Q: The target is chloroplastic uroporphyrinogen decarboxylase 1 (HEME1) from Arabidopsis thaliana: SSSSSDPLLVKAAKGQAISRPPAWMMRQAGRYMAVYQKLAKKHPSFRERSENTDLIVEISLQPWQAFRPDGVIIFSDILTPLPAFGVPFDIEEVKGPVIQSPIRTEEDMKRLHPIDFEKLQFVGDSLKILRREVGEHAAVLGFVGAPWTIATYIVEGGTTRTYTVIKNMCHTAPDVLRALLSHLTKAITEYVVYQVEHGAHCIQIFDSWGGQLTPEMWERWSKPYIEEIIHAVKKRCPDTPIVFYINGNGGLLERMKGTGADVIGLDWTVDMADGRRRLGSEVSVQGNVDPAYLFSPLPALTEEIERVVKCAGPKGHILNLGHGVLVGTPEEAVAHFFETARNLDYQTLFQNHVPAEKAEPELVV

The starting design is an 82-residue minibinder: SDLTQRLEELYQRLIQLVIEINRLMMEGVSPEEIQRLLDEIEKLFEELENIATQLKEPKWAEDILIYHMYIMQILQKLQSQL

Folding the sequences together gives this model.
């Protein structure tokens, strides 16, 4: 399943021996960069920025050109595939992103259809270009939203802090909600495979709103659908690692491991040594530097990066933030993060370890 | 514009809050300081949401929600020190 030509990030995801952790950042392309701000002023439509092949490629490559991360994630959105299976969305002047025809009833479900990749050619084309441009030096990353997270948008009709409609639906119309989640599972599975076939080396599943559920509800309404996606994708794309991330996931780590993902992304609230102990050595981890350290003096950022890497151990670690990059983050700090990661050497970092007395990575406190 | 400038000022205040909360984690915090932070955060995000709606930038609502979640998480961690 592995190859000596695999990108460093893929090797880390598979738990192979490597000399340093690969690094990338969630939201590494975005508003914190001056070059992105200039492009966004020239092209103010987010739909255009996220659905035009040339713009997608340009934006995706901005952090590569500036920082040389070990992973280059396609500039996209978890809502991008929705029109391709019957859920159009718009940007309204007052409300922002809106799903104008929410799905809440069995009748509403009739608007859904199998995913139509003719409507997503810009994704495939962009991934092919990214693979050609950086694939000898970095992993190309695709991503999807998990079924629960996507369903929150489709049922609520947009962004919300309360989730009251979908939470009520769990009790008042559970069969409709299960049917919706099952449809999304099939569509998302095909969309993952599509991204792999068009150039992605690795796929991250975001269950961004999964942390809004109690752990018991998460196991009922999210986990089984994520398990189904991962199982189906591993059959069809056995060489492609899957990273799984939830915002606010400290209470869910062992349950997340149960999905079968190759890599569990830890959010910043988890102590890396504790997360590693809870997850064990057979699954890889991603994360989890607190994004606030990007506002710290650079030596303090270096120290925190080294602490996290020491806690994660020399195998199965993809260095990342434990959150997306915050708007307002200094570009100099992001550059320093990637330079620090590139200059790490596991042999040097762990040579003072006393192996006969420990079966686990050394905890740095 | 005036709205854009105000939004940028509010984001600078968010950065200052992140820095302040992290400093208090190291120095210690009182219940009165926690309540002050809660009150300021509530007022700040109310204004941010209002401005974001008026500016019509498609990702402002999501960015504001993510920032709010992050700030509440760091405040909750600070509160756990009591």
């Amino acid at each position: 399943s592995s190859s000596s030509s695999d990108p460093l990030l893929v090797k880390a995801a598979k738990g192979q021996a490597i000399s340093r952790p690969p690094a990338w950042m969630m939201r590494q392309a975005g508003r914190y960069m001056a070059v992105y701000q200039k492009l966004a002023k020239k092209h103010p439509s987010f739909r255009e920025r996220s659905e035009n092949t040339d713009l997608i490629v340009e934006i995706s490559l901005q952090p590569w050109q500036a920082f040389r991360p070990d992973g280059v994630i396609i500039f996209s959105d978890i809502l991008t595939p929705l029109p391709a299976f019957g859920v159009p969305f718009d940007i309204e002047e007052v409300k922002g992103p809106v799903i104008q025809s929410p799905i809440r009833t069995e009748e509403d479900m009739k608007r859904l259809h199998p995913i139509d990749f003719e409507k997503l050619q810009f994704v495939g084309d962009s991934l092919k270009i990214l693979r050609r441009e950086v694939g000898e030096h970095a992993a190309v990353l695709g991503f999807v939203g998990a079924p629960w997270t996507i369903a929150t948008y489709i049922v609520e009709g947009g962004t919300t802090r309360t989730y009251t409609v979908i939470k009520n639906m769990c009790h008042t119309a559970p069969d409709v909600l299960r049917a919706l989640l099952s449809h999304l599972t099939k569509a998302i599975t095909e969309y993952v495979v599509y991204q792999v076939e068009h150039g992605a080396h690795c796929i991250q599943i975001f269950d961004s709103w999964g942390g809004q559920l109690t752990p018991e509800m998460w196991e009922r309404w999210s986990k089984p659908y994520i398990e189904e996606i991962i199982h189906a994708v591993k059959k069809r794309c056995p060489d492609t690692p899957i990273v799984f991330y939830i915002n606010g996931n400290g209470g869910l780590l062992e349950r997340m491991k149960g999905t079968g993902a190759d890599v569990i992304g830890l959010d910043w609230t988890v102590d890396m040594a504790d997360g590693r102990r809870r997850l064990g050595s057979e699954v890889s981890v991603q994360g989890n530097v607190d994004p606030a350290y990007l506002f710290s003096p650079l030596p303090a950022l270096t120290e925190e990066i080294e602490r996290v890497v020491k806690c994660a151990g020399p195998k199965g670690h993809i260095l990342n933030l434990g959150h997306g990059v915050l708007v307002g983050t200094p570009e100099e700090a992001v550059a320093h993060f990637f330079e620090t990661a590139r200059n790490l050497d596991y042999q040097t970092l762990f040579q003072n370890h006393v192996p006969a007395e420990k079966a686990e990575p050394e905890l740095v406190v | 514009s005036d709205l854009t400038q105000r939004l940028e000022e509010l984001y600078q205040r968010l950065i200052q809050l992140v820095i302040e909360i992290n400093r208090l984690m190291m120095e210690g915090v009182s219940p009165e300081e926690i309540q002050r932070l809660l009150d300021e955060i509530e007022k700040l995000f109310e204004e941010l949401e209002n401005i974001a709606t008026q500016l019509k930038e498609p990702k402002w609502a999501e960015d504001i929600l993510i920032y709010h979640m992050y700030i509440m998480q760091i405040l909750q961690k600070l509160q756990s020190q009591l």

How does it sit?

A: Binder helix 3 supplies most of the interface. Its D63 forms salt bridges with target R27 and R31, while L65, M69, Y70 and I74 cover a patch around target W209 and W268. Helix 1 rests against target F295 and V327, and binder loop residue E57 pairs with target R31 and R49. All structures and effects on binding here are computed, not measured.

Q: True or false: a candidate with E49Y and E57T would outperform the start.

A: False, it is predicted to bind far worse, and no reliable pose emerges. Losing the salt bridges from binder E49 to target R161 and from binder E57 to target R31 and R49 may be responsible, but the swaps cannot be judged separately.

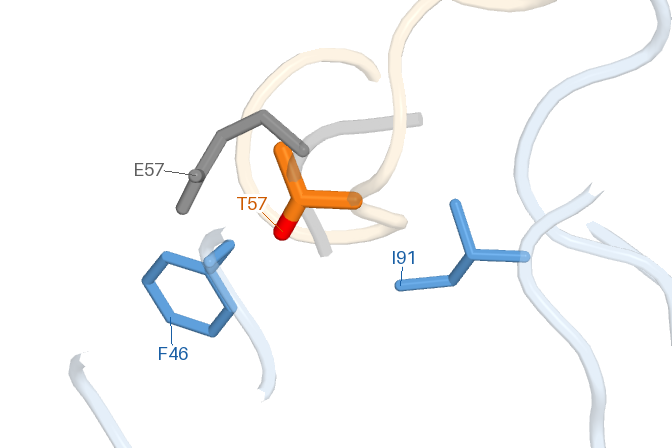
E57T near target F46 and I91, with the old binder overlaid on the new pose, the old side chain gray, the new one orange and target residues blue. The close-ups each come from a single predicted structure, whose polar contacts are dashed; a bond that most other predictions lack is treated as absent in the text.

Q: Should Y11F with M26E be avoided?

A: No, the pair boosts predicted binding and becomes the parent, the design that further swaps build on. Binder position 11 sheds a hydroxyl and still touches target V327, plausibly suiting that nonpolar neighbor. Position 26 has no stable target contact either way, and neither swap can be credited alone.

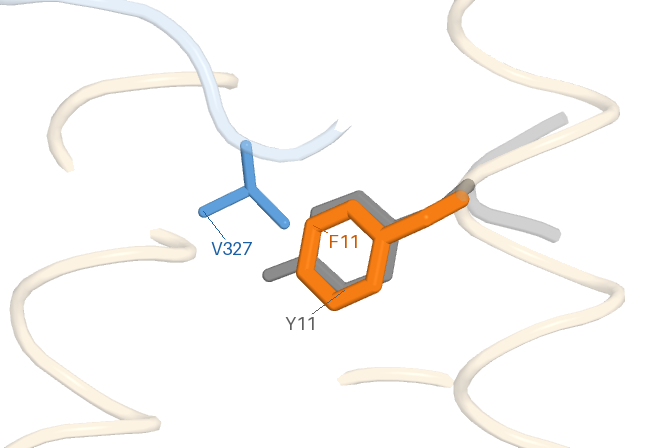
Y11F beside target V327.

Q: Does K59Q raise, lower or preserve binding?

A: It preserves predicted binding, so the parent stays. On helix 3, K59 pairs with target D77 but lies near the positive R27. Glutamine gives up both attraction and repulsion, stays against target F46 and hydrogen-bonds to target Y36, perhaps an even trade.

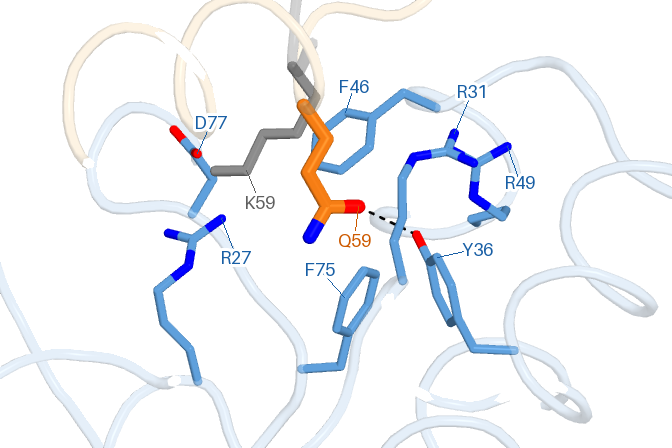
K59Q among target R27, Y36, F46 and D77.

Q: Is the K59M candidate going to bind worse?

A: No, about equally in the prediction, and it is not kept. Methionine exchanges the salt bridge for nonpolar contact with target I91 and G96, retaining F46. The pose shifts and binder E57 loses its salt bridges, which may offset the added packing.

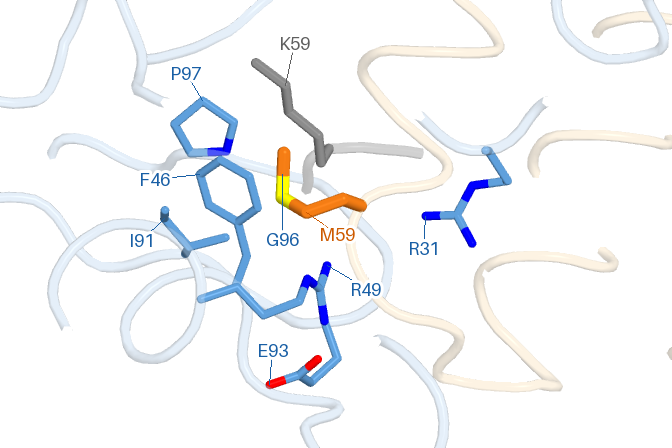
K59M near target F46, I91 and G96.

Q: Is E26M with Y67R an upgrade?

A: No, it is a large predicted downgrade, with no dependable pose. Binder Y67 in helix 3 lies against target L326 and V327, a nonpolar surface that probably suits arginine poorly. Position 26 reverts at the same time, however, so the blame is uncertain.

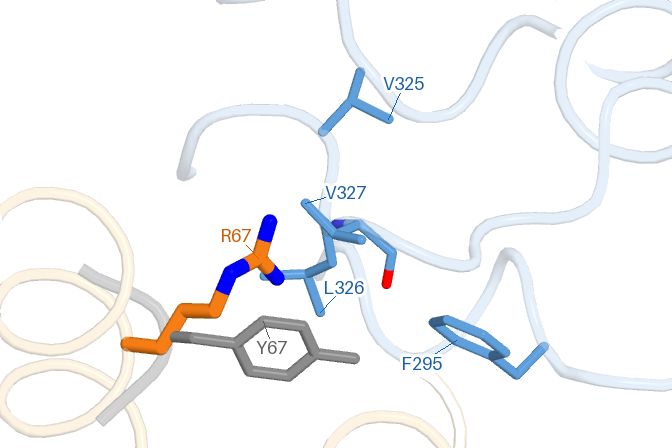
Y67R near target F295, L326 and V327.

Q: True or false: K59E would outperform the parent.

A: True, by a slight predicted margin, making it the new parent. Where lysine paired with target D77 and sat near R27, glutamate bridges to target R31 and R49 and hydrogen-bonds to Y36. An acid seems to be one way of suiting this arginine-rich area.

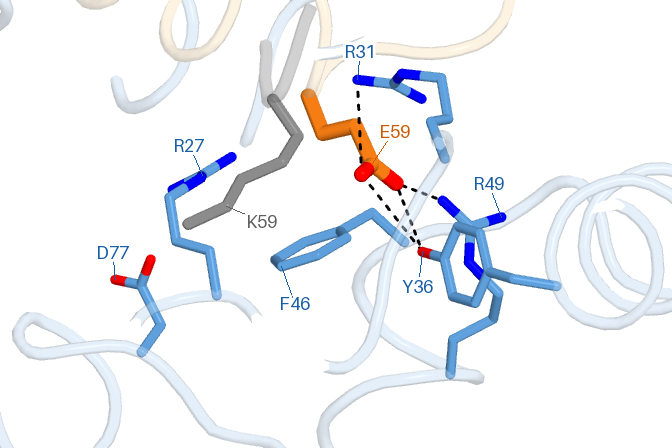
K59E among target R31, Y36, R49 and D77.

Q: Should L55R be avoided?

A: Yes, predicted binding drops. Binder L55 in helix 2 has no lasting target contact, and arginine only grazes target V94. Meanwhile binder E57 loses its salt bridges, suggesting that the swap disturbs the adjoining loop.

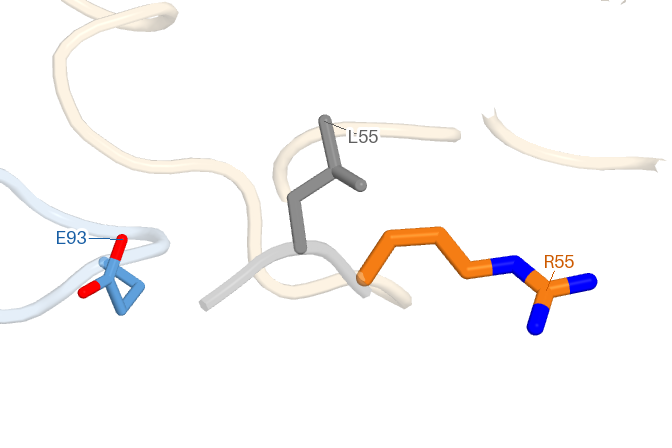
L55R near target E93.

Q: Does E57H raise, lower or preserve binding?

A: It preserves modelled binding, and the parent stands. The salt bridges to target R31 and R49 go, but binder K56, H57 and A61 gain backbone hydrogen bonds with target E93, which may compensate.

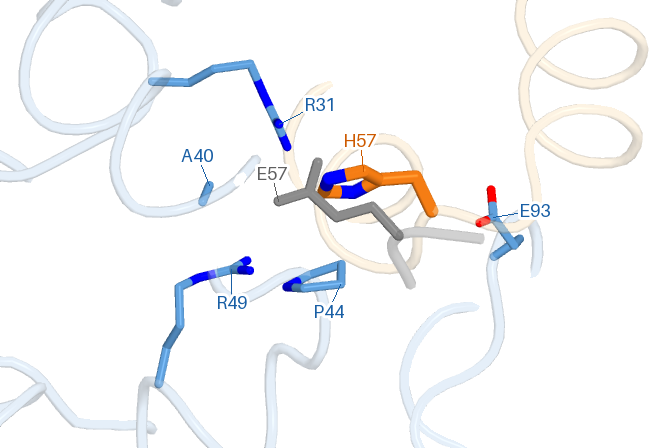
E57H with target R31, R49 and E93.

Q: Is E57Y going to bind worse?

A: Yes, it is expected to. Tyrosine replaces the salt bridges to target R31 and R49 with hydrogen bonds, and binder D63 loses its own bridge to R31. Since histidine is tolerated, lost charge alone is an unlikely cause; the larger ring may unsettle nearby contacts.

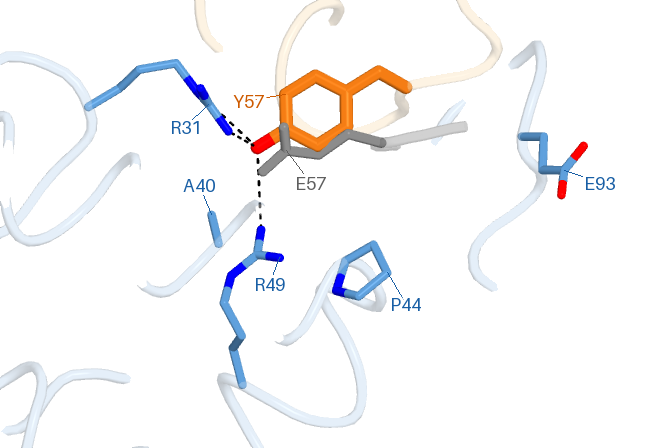
E57Y with target R31, R49 and E93.

Q: Is E57D an upgrade?

A: Yes, a slight predicted upgrade, and it is carried forward. Aspartate keeps the charge on a shorter side chain, yet in this model it only brushes target R31, F46 and R49, where glutamate bridged to both arginines. The contacts don't explain the gain.

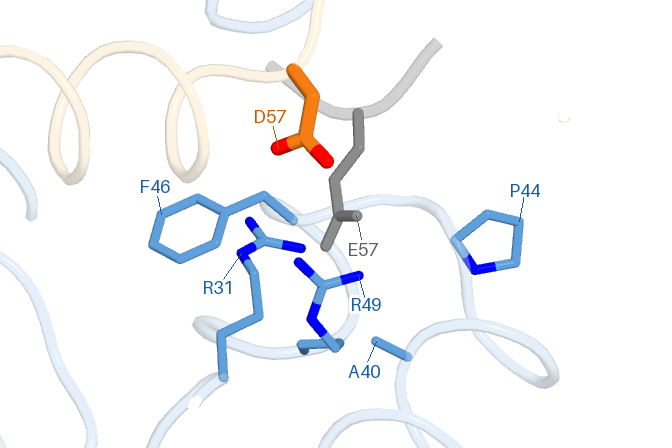
E57D near target R31, F46 and R49.

Q: True or false: I15K would outperform the parent.

A: True, predicted binding improves, and this candidate takes over as parent. On helix 1, isoleucine touches target F295 and G328; lysine keeps F295, and binder V18 now meets that ring too. Lysine's carbon chain may supply packing while its charged tip stays in water.

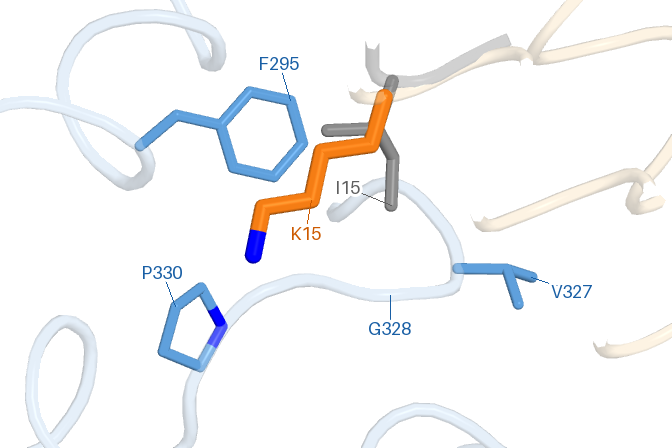
I15K beside target F295 and G328.

Q: Should N22H with K56E be avoided?

A: Not necessarily; the pair is neutral in the prediction and is not kept. On helix 1, N22 scarcely reaches target A292, whereas histidine rests on it and hydrogen-bonds to target D290. In the binder loop, E56 puts a negative charge beside target E93, which lysine touched. A gain and a penalty may cancel.

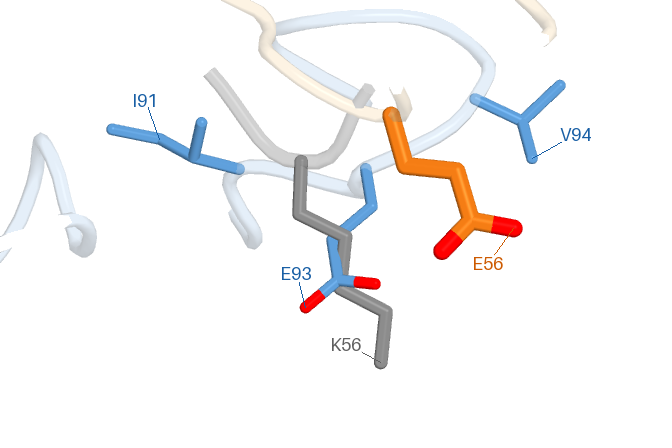
K56E near target I91, E93 and V94.

Q: Does E59Y raise, lower or preserve binding?

A: It preserves computed binding, so E59 stays. Tyrosine gives up the salt bridges to target R31 and R49 but hydrogen-bonds to R27 and nestles among target Y36, F46 and F75. Aromatic packing can apparently stand in for charge pairing here.

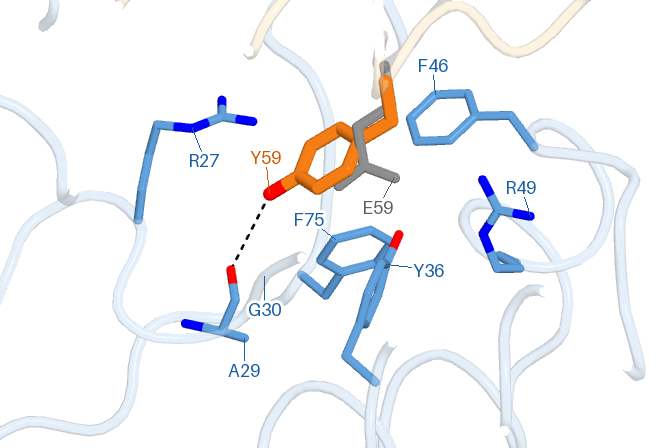
E59Y among target R27, Y36, F46 and F75.

Q: Is D57G going to bind worse?

A: Yes, far worse by prediction. In the current parent's model, D57 does bridge to target R31 and R49, while glycine offers only a backbone hydrogen bond to target E93. The pose shifts, and binder E59 loses its bridge to R31. Removing the side chain may both unmoor and loosen the loop.

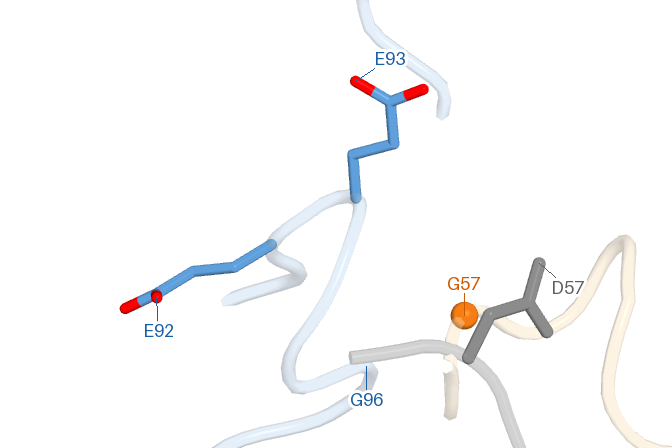
D57G near target E92, E93 and G96, with the old binder overlaid on the new pose.

Q: Is N22F with K56H an upgrade?

A: No, the prediction is probably a downgrade. Binder F22 settles against target A292 and Y293, beyond asparagine's light touch, and H56 adds hydrogen bonds to the backbone of target E92, E93 and V94. Binder E62 loses a salt bridge to target R27, but also a repulsion from D77, so the contacts give no clear explanation.

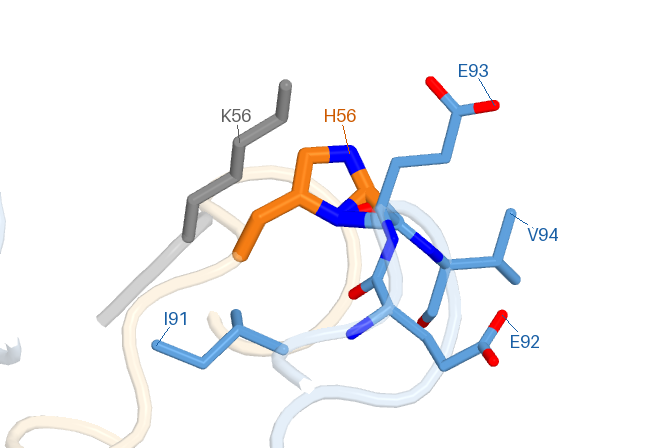
K56H beside target E92, E93 and V94.

Q: True or false: N22Y with I66S would outperform the parent.

A: True, it is predicted to bind better, and both swaps are kept. Unlike asparagine, binder Y22 sits against target A292 and hydrogen-bonds to D290. On helix 3, S66 gives up isoleucine's packing against target R27 and H323, keeps the backbone hydrogen bond to H323 and adds one from its side chain. Both hydroxyls find polar partners, though either swap could account for the gain.

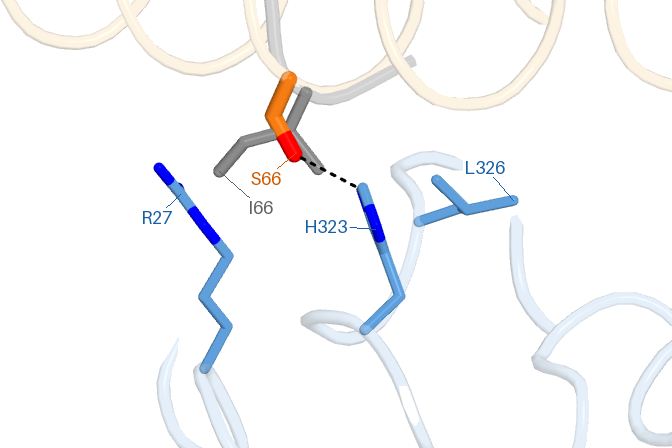
I66S near target R27, H323 and L326.

Q: Which design is best overall?

A: That last candidate, with a confidently modelled interface and far better predicted binding than the start. It carries Y11F, I15K, N22Y, M26E, E57D, K59E and I66S: SDLTQRLEELFQRLKQLVIEIYRLMEEGVSPEEIQRLLDEIEKLFEELENIATQLKDPEWAEDILSYHMYIMQILQKLQSQL

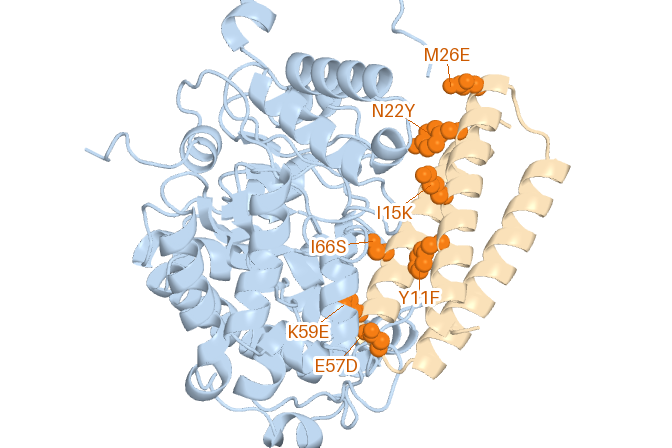
The final complex, with the target pale blue, the binder pale orange and side chains that differ from the start as orange spheres.

Q: What does this target want from a binder?

A: The predictions favor acids at binder positions 57, 59 and 63, facing the target's cluster of R27, R31 and R49. Position 59 is forgiving, with tyrosine matching glutamate. Position 57 is choosier: aspartate leads slightly, and histidine ties with glutamate.

They also favor nonpolar packing edged with hydrogen bonds. Binder F11 and Y67 meet target V327 and L326, K15 and V18 cover target F295, and Y22 and S66, supported only as a pair, offer hydroxyls to target D290 and H323. Binder L65, M69, Y70 and I74 cover the region of target W209 and W268, although, like binder D63, they are never varied, so their importance is inferred from contacts.

The predictions argue against glycine or tyrosine at binder position 57 and arginine at 55. They also disfavor E49Y with E57T, E26M with Y67R, and probably N22F with K56H.